Designing a minibinder against OHCU decarboxylase

A tryptophan on one of the target's helices is the landmark of this site, which spans several helices and neighbouring loops. The target is 2-oxo-4-hydroxy-4-carboxy-5-ureidoimidazoline (OHCU) decarboxylase from Actinomycetes, possibly a single domain of it. Every structure here is computed, and every binding outcome is inferred from those structures rather than measured.

Target sequence: MNSAAGVTDSGLAIVNSMPREEFVQKLFDSCHLPVLTWAENVEAARPYDTVESLLGRATSAVDGLSPEEVVAAHTGLTRIGAPIAGTDAEARWSRSESAGVGTETELLARLAAANEAYEERFGHVFLISATGLTGWDIVEAIRARLGNDEAAETEQIKSELKKLMAIRLPKLLHELAEPGTSY

Starting binder, 69 residues: SEEGKLKAIQLVKDYVDELKEALENGIEMSYQEAKDEFFEQFGEKIKKEKIDYKEARSLLNILLFILFN

This is the structural model for those sequences.
């Protein structure tokens, strides 16, 4: 056990010690990258000494993904080996108020049109790290990426996945280290 | 049509807003499950009311991606 006062990443100790299946599921949930080969690559390199080494391995493992695996990143998987929680509470859909100003409708129309063009060209959903971007930034990003060939777009998607990991993995470690988290 | 596209925008926006609330209230659902649920609930309405299917699918895809990432 490392008792040094400067060690602030108790989340690392937790991810290093959890069962393999749980570790894989935490990666899927936090990074939204349900690609088993990627998760196994990251798991196989445990234990990690630093947040940076975990992030470094997770992002470098993206480079080894085939184009097909990259596209599969957002095909949505249920948690491996875990039941989907149901509740007796009625989770009723309620109508949201339309926040409609013509500007919002115009933005959504432009976003849909740009995304439709992207999907027609590349055959899969558009992938971007949306943190810090406005809707108009996303429309412009789609338009710019429509100029990529397939190889360039695959590399761009890998870059976006790495950005998502850089945001999500520190959050995962922080949440695991919070009081009341048990492992 | 333009009317069909506007209907698609409103339908998808309303669905995603409701989904956000459901997720905040503890409903567990993946990106793909949310996408499948939309068409299960609204597929017949889209056909009956001449809602633009391509507009709905495209907007749903990108808005759900943003929501889950």
């Amino acid at each position: 056990m490392n008792s040094a006062a400067g060690v602030t990443d108790s989340g690392l100790a937790i991810v290093n010690s959890m069962p393999r299946e749980e570790f894989v599921q935490k990666l899927f949930d936090s990074c939204h990258l349900p690609v088993l080969t990627w998760a196994e690559n990251v798991e196989a390199a445990r234990p990690y000494d630093t947040v940076e080494s975990l992030l470094g391995r997770a992002t470098s493992a993206v480079d080894g993904l085939s184009p097909e695996e990259v596209v599969a990143a957002h095909t949505g998987l249920t948690r491996i080996g875990a039941p989907i929680a149901g509740t007796d509470a009625e989770a009723r859909w309620s109508r949201s108020e339309s926040a409609g100003v013509g500007t919002e409708t115009e933005l959504l129309a432009r976003l849909a049109a740009a995304n439709e063009a992207y999907e027609e060209r590349f055959g899969h959903v558009f992938l971007i790290s949306a943190t810090g971007l406005t809707g108009w930034d996303i429309v412009e990003a789609i338009r710019a990426r429509l100029g990529n060939d397939e190889a360039a777009e695959t590399e761009q998607i890998k870059s976006e996945l790495k950005k998502l990991m850089a945001i999500r993995l520190p959050k995962l470690l922080h949440e695991l280290a919070e009081p009341g988290t048990s492992y | 049509s333009e009317e069909g596209k506007l209907k698609a925008i409103q339908l998808v926006k309303d669905y995603v807003d409701e989904l956000k609330e459901a997720l905040e209230n503890g409903i567990e659902m993946s990106y793909q499950e949310a996408k499948d649920e939309f068409f299960e609930q609204f597929g017949e309405k889209i056909k009956k009311e001449k809602i633009d299917y391509k507009e709905a699918r495209s907007l749903l895809n990108i808005l759900l991606f943003i929501l889950f990432n």

Each trial makes one or more replacements in the binder and compares the result with the parent, the best design so far.

1. Problem: Does N69Q hold the target more firmly than the starting design does? Solution: Yes, far more firmly, the prediction says. At the binder's C-terminus, Asn69 touches target His32. Gln69 instead meets target Leu164 and hydrogen-bonds to the backbone of Ile128 and Ala130, while its own backbone keeps a bond to target Arg168. The longer side chain probably brings the amide within reach of that loop, though the binder also repositions and gains salt bridges elsewhere. N69Q is carried forward.

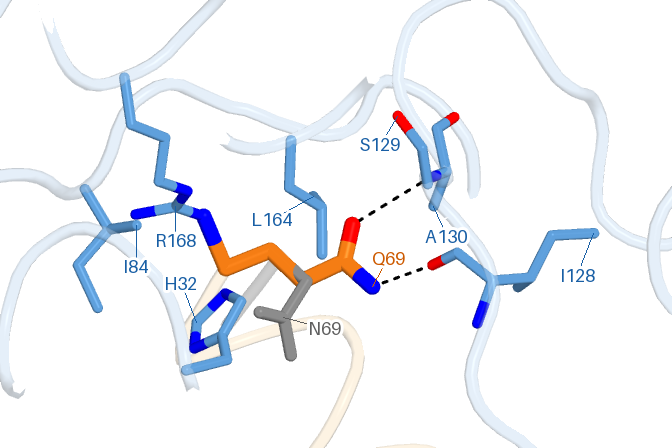
N69Q near target His32, Ile128, Ala130, Leu164 and Arg168, with the old side chain gray, the new one orange and target residues blue. Dashes in these pictures mark polar contacts in a single prediction; some don't hold up in repeat predictions, and the text doesn't count them.

2. Problem: How does M29W+Q69W fare against the parent? Solution: It is predicted to fare far worse. Binder loop residue Met29 only grazes target Thr78 and Arg79, whereas Gln69 bonds to target backbone. The variant has no reliable modelled placement. Bulky indoles may not fit, but neither replacement can be blamed individually. The parent stays.

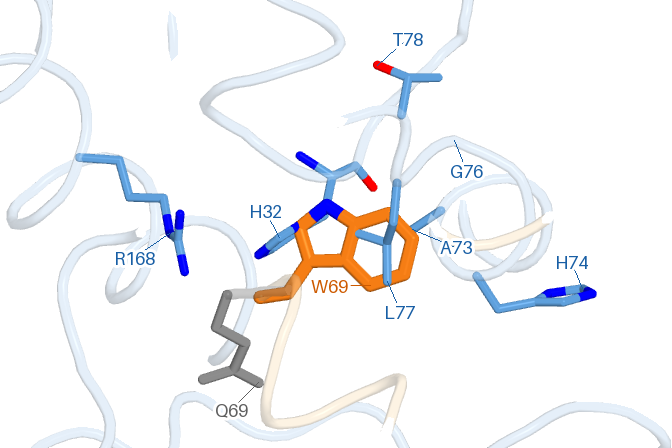
Q69W overlaid on the parent's pose, near target His32, His74, Thr78 and Arg168.

3. Problem: Should we worry about what E24D does to binding? Solution: No, predicted binding is about the same. Glu24, in binder helix 1, has no steady partner. Asp24 forms a salt bridge with target Arg79 and touches Pro83, but binder Lys20 and Ser30 lose contacts, perhaps cancelling the benefit. The parent stays.

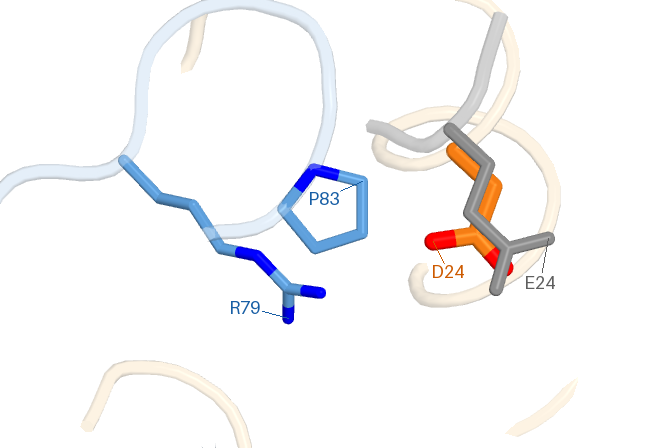
E24D beside target Arg79 and Pro83.

4. Problem: Gain, loss or no change from L63Q? Solution: A large predicted loss. Leu63, in binder helix 3, nestles against target Trp93 and Leu108. With glutamine, no trustworthy complex emerges, probably because a polar amide gives up water there without finding bonding partners. Leucine stays.

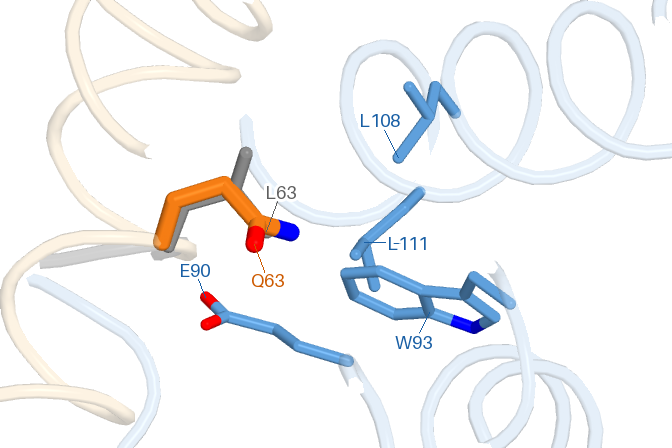
L63Q overlaid on the parent's pose, near target Trp93, Leu108 and Leu111.

5. Problem: Would F65L+F68E bind any differently from the parent? Solution: Yes, more strongly in the model. In binder helix 3, Phe65 lies against target Val125 and Leu127, whereas Leu65 meets His74, Phe126 and Leu127. In the binder's tail, Phe68 touches target Arg79, whereas Glu68 meets His32, Ile80 and Gly81 and forms a salt bridge with Arg168. Binder Tyr31 also gains a backbone bond to target Thr78. Better fit and charge pairing may both contribute, but the credit cannot be divided. Both replacements are carried forward.

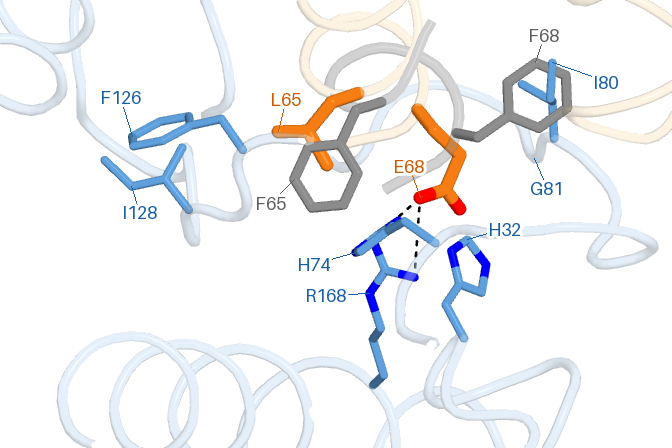
F65L+F68E among target His32, His74, Ile80, Phe126 and Arg168.

6. Problem: Is K54I deleterious to binding? Solution: No, it is predicted to be neutral. Lys54, in binder helix 3, touches target Glu116 and pairs with Glu120. Ile54 keeps only the Glu116 contact, and binder Arg57 loses its bridge to target Glu119. These ion pairs apparently add little, perhaps because water competes for them. The parent stays.

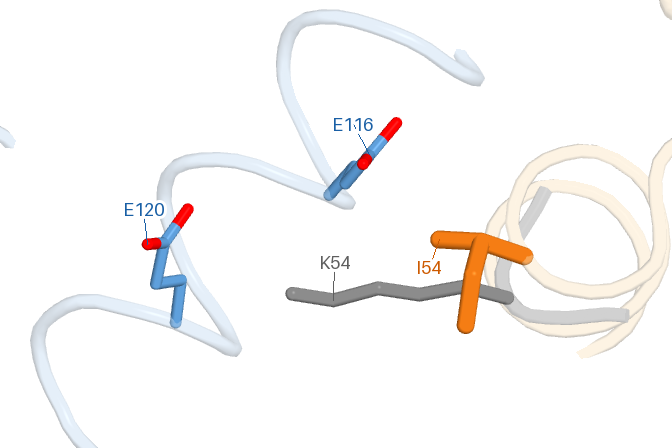
K54I beside target Glu116 and Glu120.

7. Problem: Does Y31H hold the target more firmly than the parent does? Solution: No, about as firmly, by prediction. Tyr31, in binder helix 2, rests against target Thr78 and Ile80, and His31 against Gly76 and Ile80. Both make a backbone-to-backbone hydrogen bond with Thr78, which may matter more than the choice of ring. Tyrosine stays.

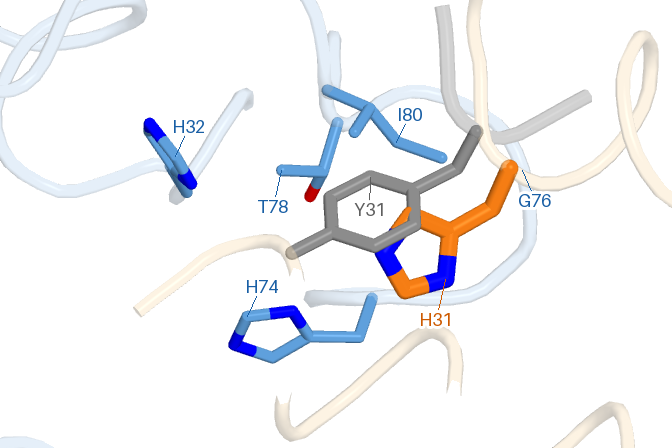
Y31H beside target Gly76, Thr78 and Ile80.

8. Problem: How does E28L fare against the parent? Solution: Worse, according to the model. Glu28, in a binder loop, forms a salt bridge with target Arg79. Leu28 touches target Gly81 instead, and the binder settles differently. Contact with a glycine probably compensates poorly for the lost charge pair. Glutamate stays.

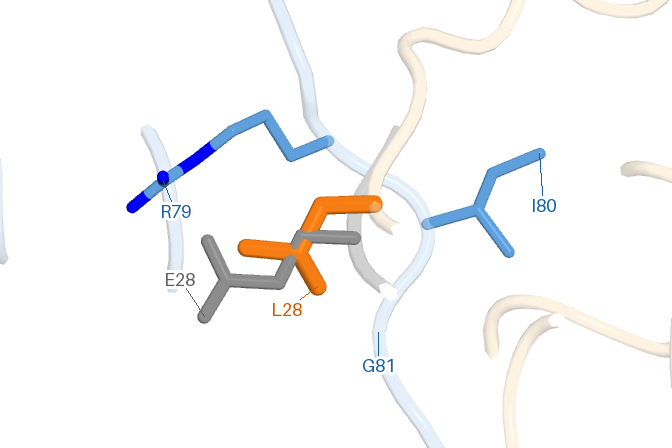
E28L near target Arg79 and Gly81.

9. Problem: Should we worry about what E55F does to binding? Solution: No, it is predicted to enhance binding greatly. Glu55, in binder helix 3, touches target Ala112 but sits near the like charge of Glu116. Phe55 spreads across target Ala109, Ala112 and Ala113. It probably both removes repulsion and covers the nonpolar patch these small side chains leave open. E55F is carried forward.

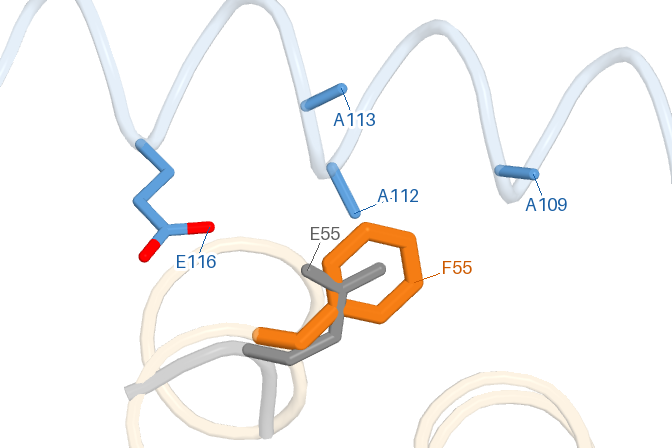
E55F beside target Ala109, Ala112, Ala113 and Glu116.

10. Problem: Gain, loss or no change from E68R? Solution: Essentially no predicted change. Binder Glu68 bonds to target His32, Arg168 and the Gly81 backbone. Arg68 keeps the Gly81 bond and lies along the target loop from Ile80 to Pro83. The tolerated charge reversal suggests that the Arg168 salt bridge is replaceable. Glutamate stays.

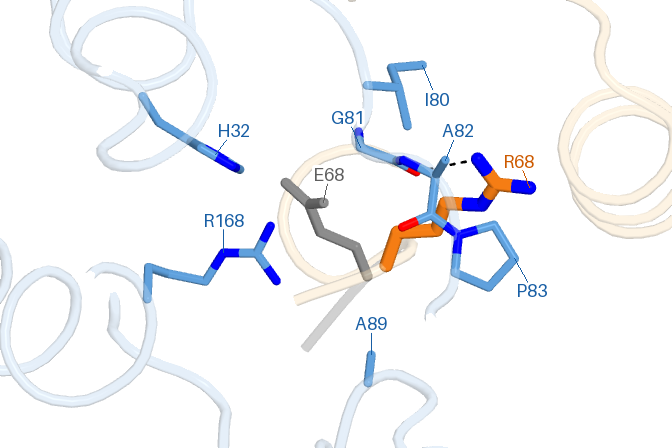
E68R near target His32, Ile80, Gly81, Pro83 and Arg168.

11. Problem: Would F55Y bind any differently from the parent? Solution: Yes, more weakly in the model. Like Phe55, binder Tyr55 covers target Ala112 and Ala113, but it trades nonpolar contact with Ala109 for a hydrogen bond to that residue's backbone. Accommodating the hydroxyl may cost more than the bond returns, and binder Glu68 also loses its bond to target Gly81. Phenylalanine stays.

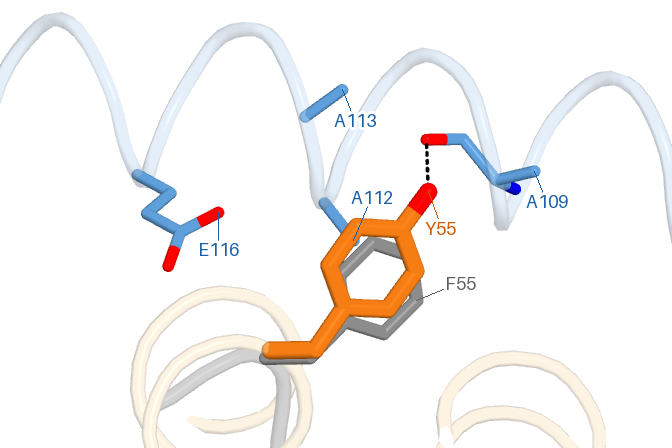
F55Y beside target Ala109, Ala112 and Ala113.

12. Problem: Is L67F deleterious to binding? Solution: No, the prediction is neutral. Leu67, at the end of binder helix 3, just brushes target Ile80, while Phe67 rests on Ile80 and Pro83. The contacts do not explain why the added packing brings no benefit. Leucine stays.

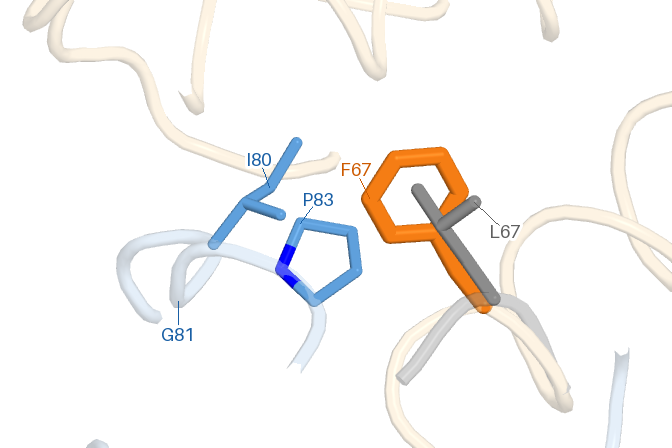
L67F beside target Ile80 and Pro83.

13. Problem: Does Y31F+Q69Y hold the target more firmly than the parent does? Solution: No, less firmly, by prediction. Binder Phe31 loses tyrosine's hydrogen bond to target His32 but keeps the backbone bond to Thr78. Binder Tyr69 meets target His32, Leu127 and Leu164 and bonds to the Ala73 backbone. It retains a backbone link to Ala130 but lacks glutamine's bonds to Ile128 and Arg92. This trial alone cannot separate the two effects. The parent stays.

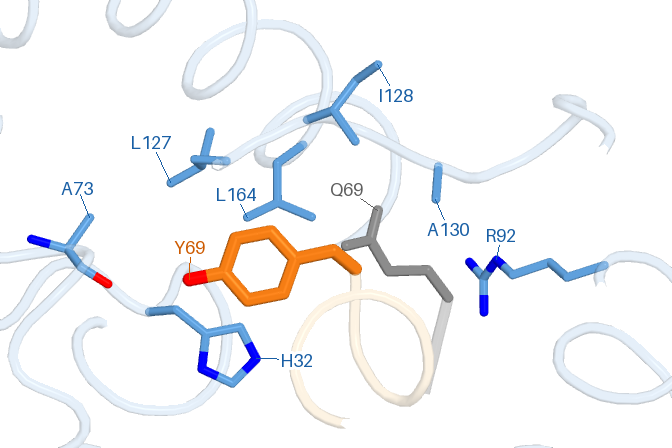
Q69Y, with the parent overlaid on the new pose, near target His32, Ala73, Ile128 and Ala130.

14. Problem: How does F55M+L65Y fare against the parent? Solution: It is predicted to fare worse. Of the target alanines under binder Phe55, Met55 reaches only Ala112. Binder Tyr65 keeps leucine's contacts with target His74 and Leu127 but exchanges Phe126 for Ile128. The binder moves, and helix 1 loses touch with target Pro83. Either replacement could be responsible. The parent stays.

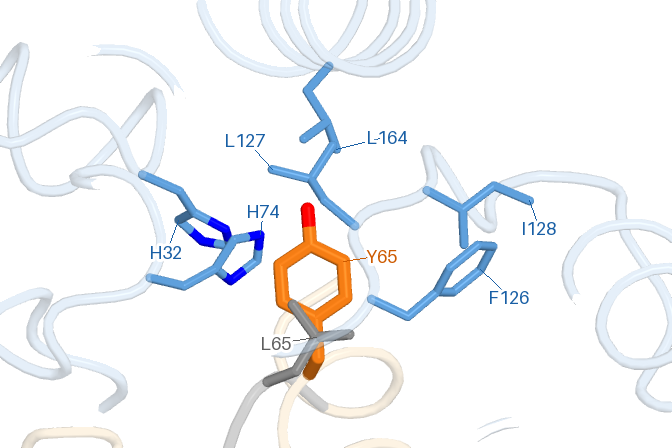
L65Y among target His74, Phe126, Leu127 and Ile128.

15. Problem: Should we worry about what L23N+F55Q does to binding? Solution: Yes, binding is predicted to worsen. Leu23, in binder helix 1, leans on target Ile80 and Pro83, whereas Asn23 bonds to the Gly81 backbone. Binder Gln55 keeps only target Ala112 from phenylalanine's footprint, and the binder's placement changes. Lost nonpolar packing at either position could explain the result. The parent stays.

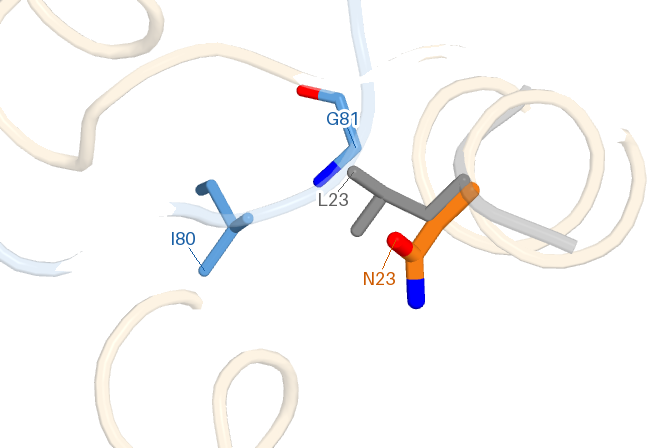
L23N, with the parent overlaid on the new pose, beside target Ile80 and Gly81.

16. Problem: Gain, loss or no change from Y31F alone? Solution: Essentially no change is predicted. Binder Phe31 gives up the hydrogen bond to target His32 but still meets His74 and Ile80 and bonds to the Thr78 backbone. The hydroxyl seems dispensable, which points to Q69Y as the likely cause of the loss in trial 13. Tyrosine stays.

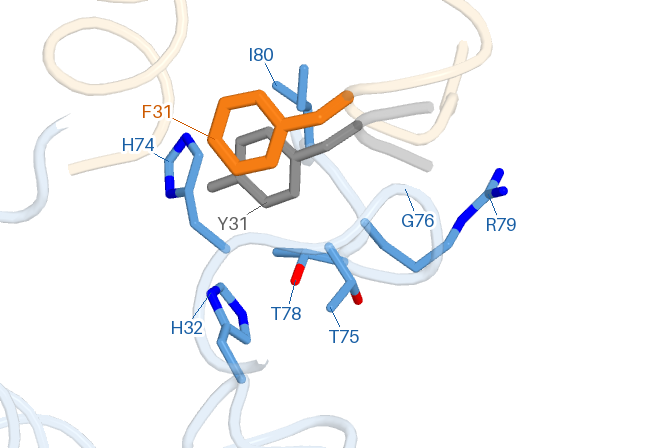
Y31F near target His32, His74, Thr78 and Ile80.

17. Problem: Would E28D bind any differently from the parent? Solution: No, essentially no differently in the model. Binder Asp28 preserves glutamate's salt bridge to target Arg79 and adds a bond to it through its own backbone. Together with E28L, this suggests that charge matters more here than length. Glutamate stays.

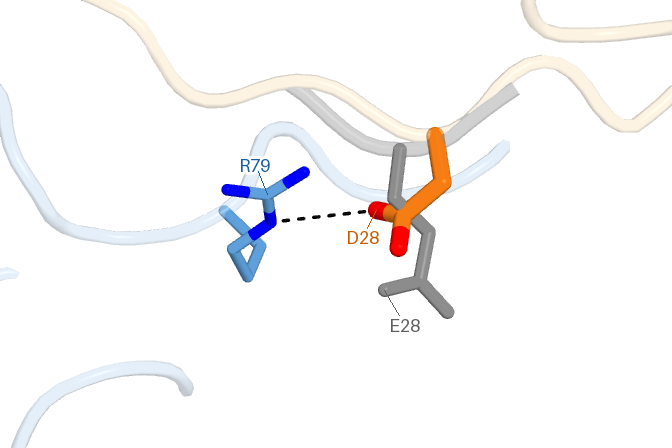
E28D beside target Arg79.

The best design overall comes from trial 9 and carries E55F+F65L+F68E+N69Q. It is predicted to bind far better than the starting design, with a confidently modelled interface.

Final binder: SEEGKLKAIQLVKDYVDELKEALENGIEMSYQEAKDEFFEQFGEKIKKEKIDYKFARSLLNILLLILEQ

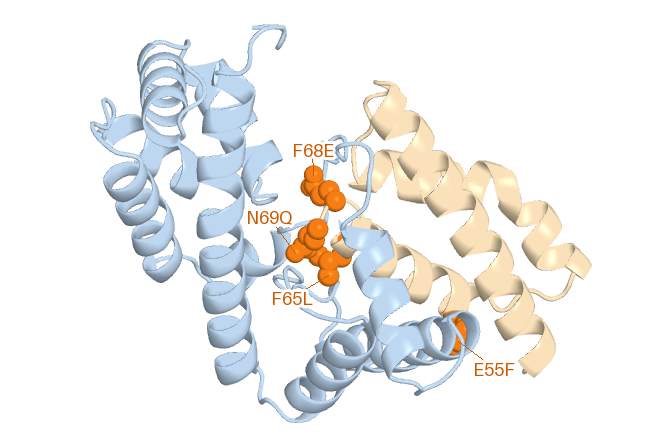
The final complex, with the target pale blue, the binder pale orange and side chains that differ from the start as orange spheres.

The predictions favor a binder whose helix 3 presents nonpolar side chains: phenylalanine at 55 over target Ala109, Ala112 and Ala113, and leucine at 63 against target Trp93 and Leu108. They favor glutamine at 69, bonding to the target backbone at Ile128 and Ala130, and an acid at 28 facing target Arg79. Leucine at 65, against target Phe126 and Leu127, is supported only jointly with the replacement of Phe68, where glutamate and arginine do about equally well. Position 31 accepts tyrosine, histidine or phenylalanine, each keeping the backbone bond to target Thr78, and positions 24, 54 and 67 tolerate the replacements tried. The predictions argue against a polar amide at 63, an acid or hydroxyl at 55, leucine at 28 and, less directly, a large aromatic ring at 69.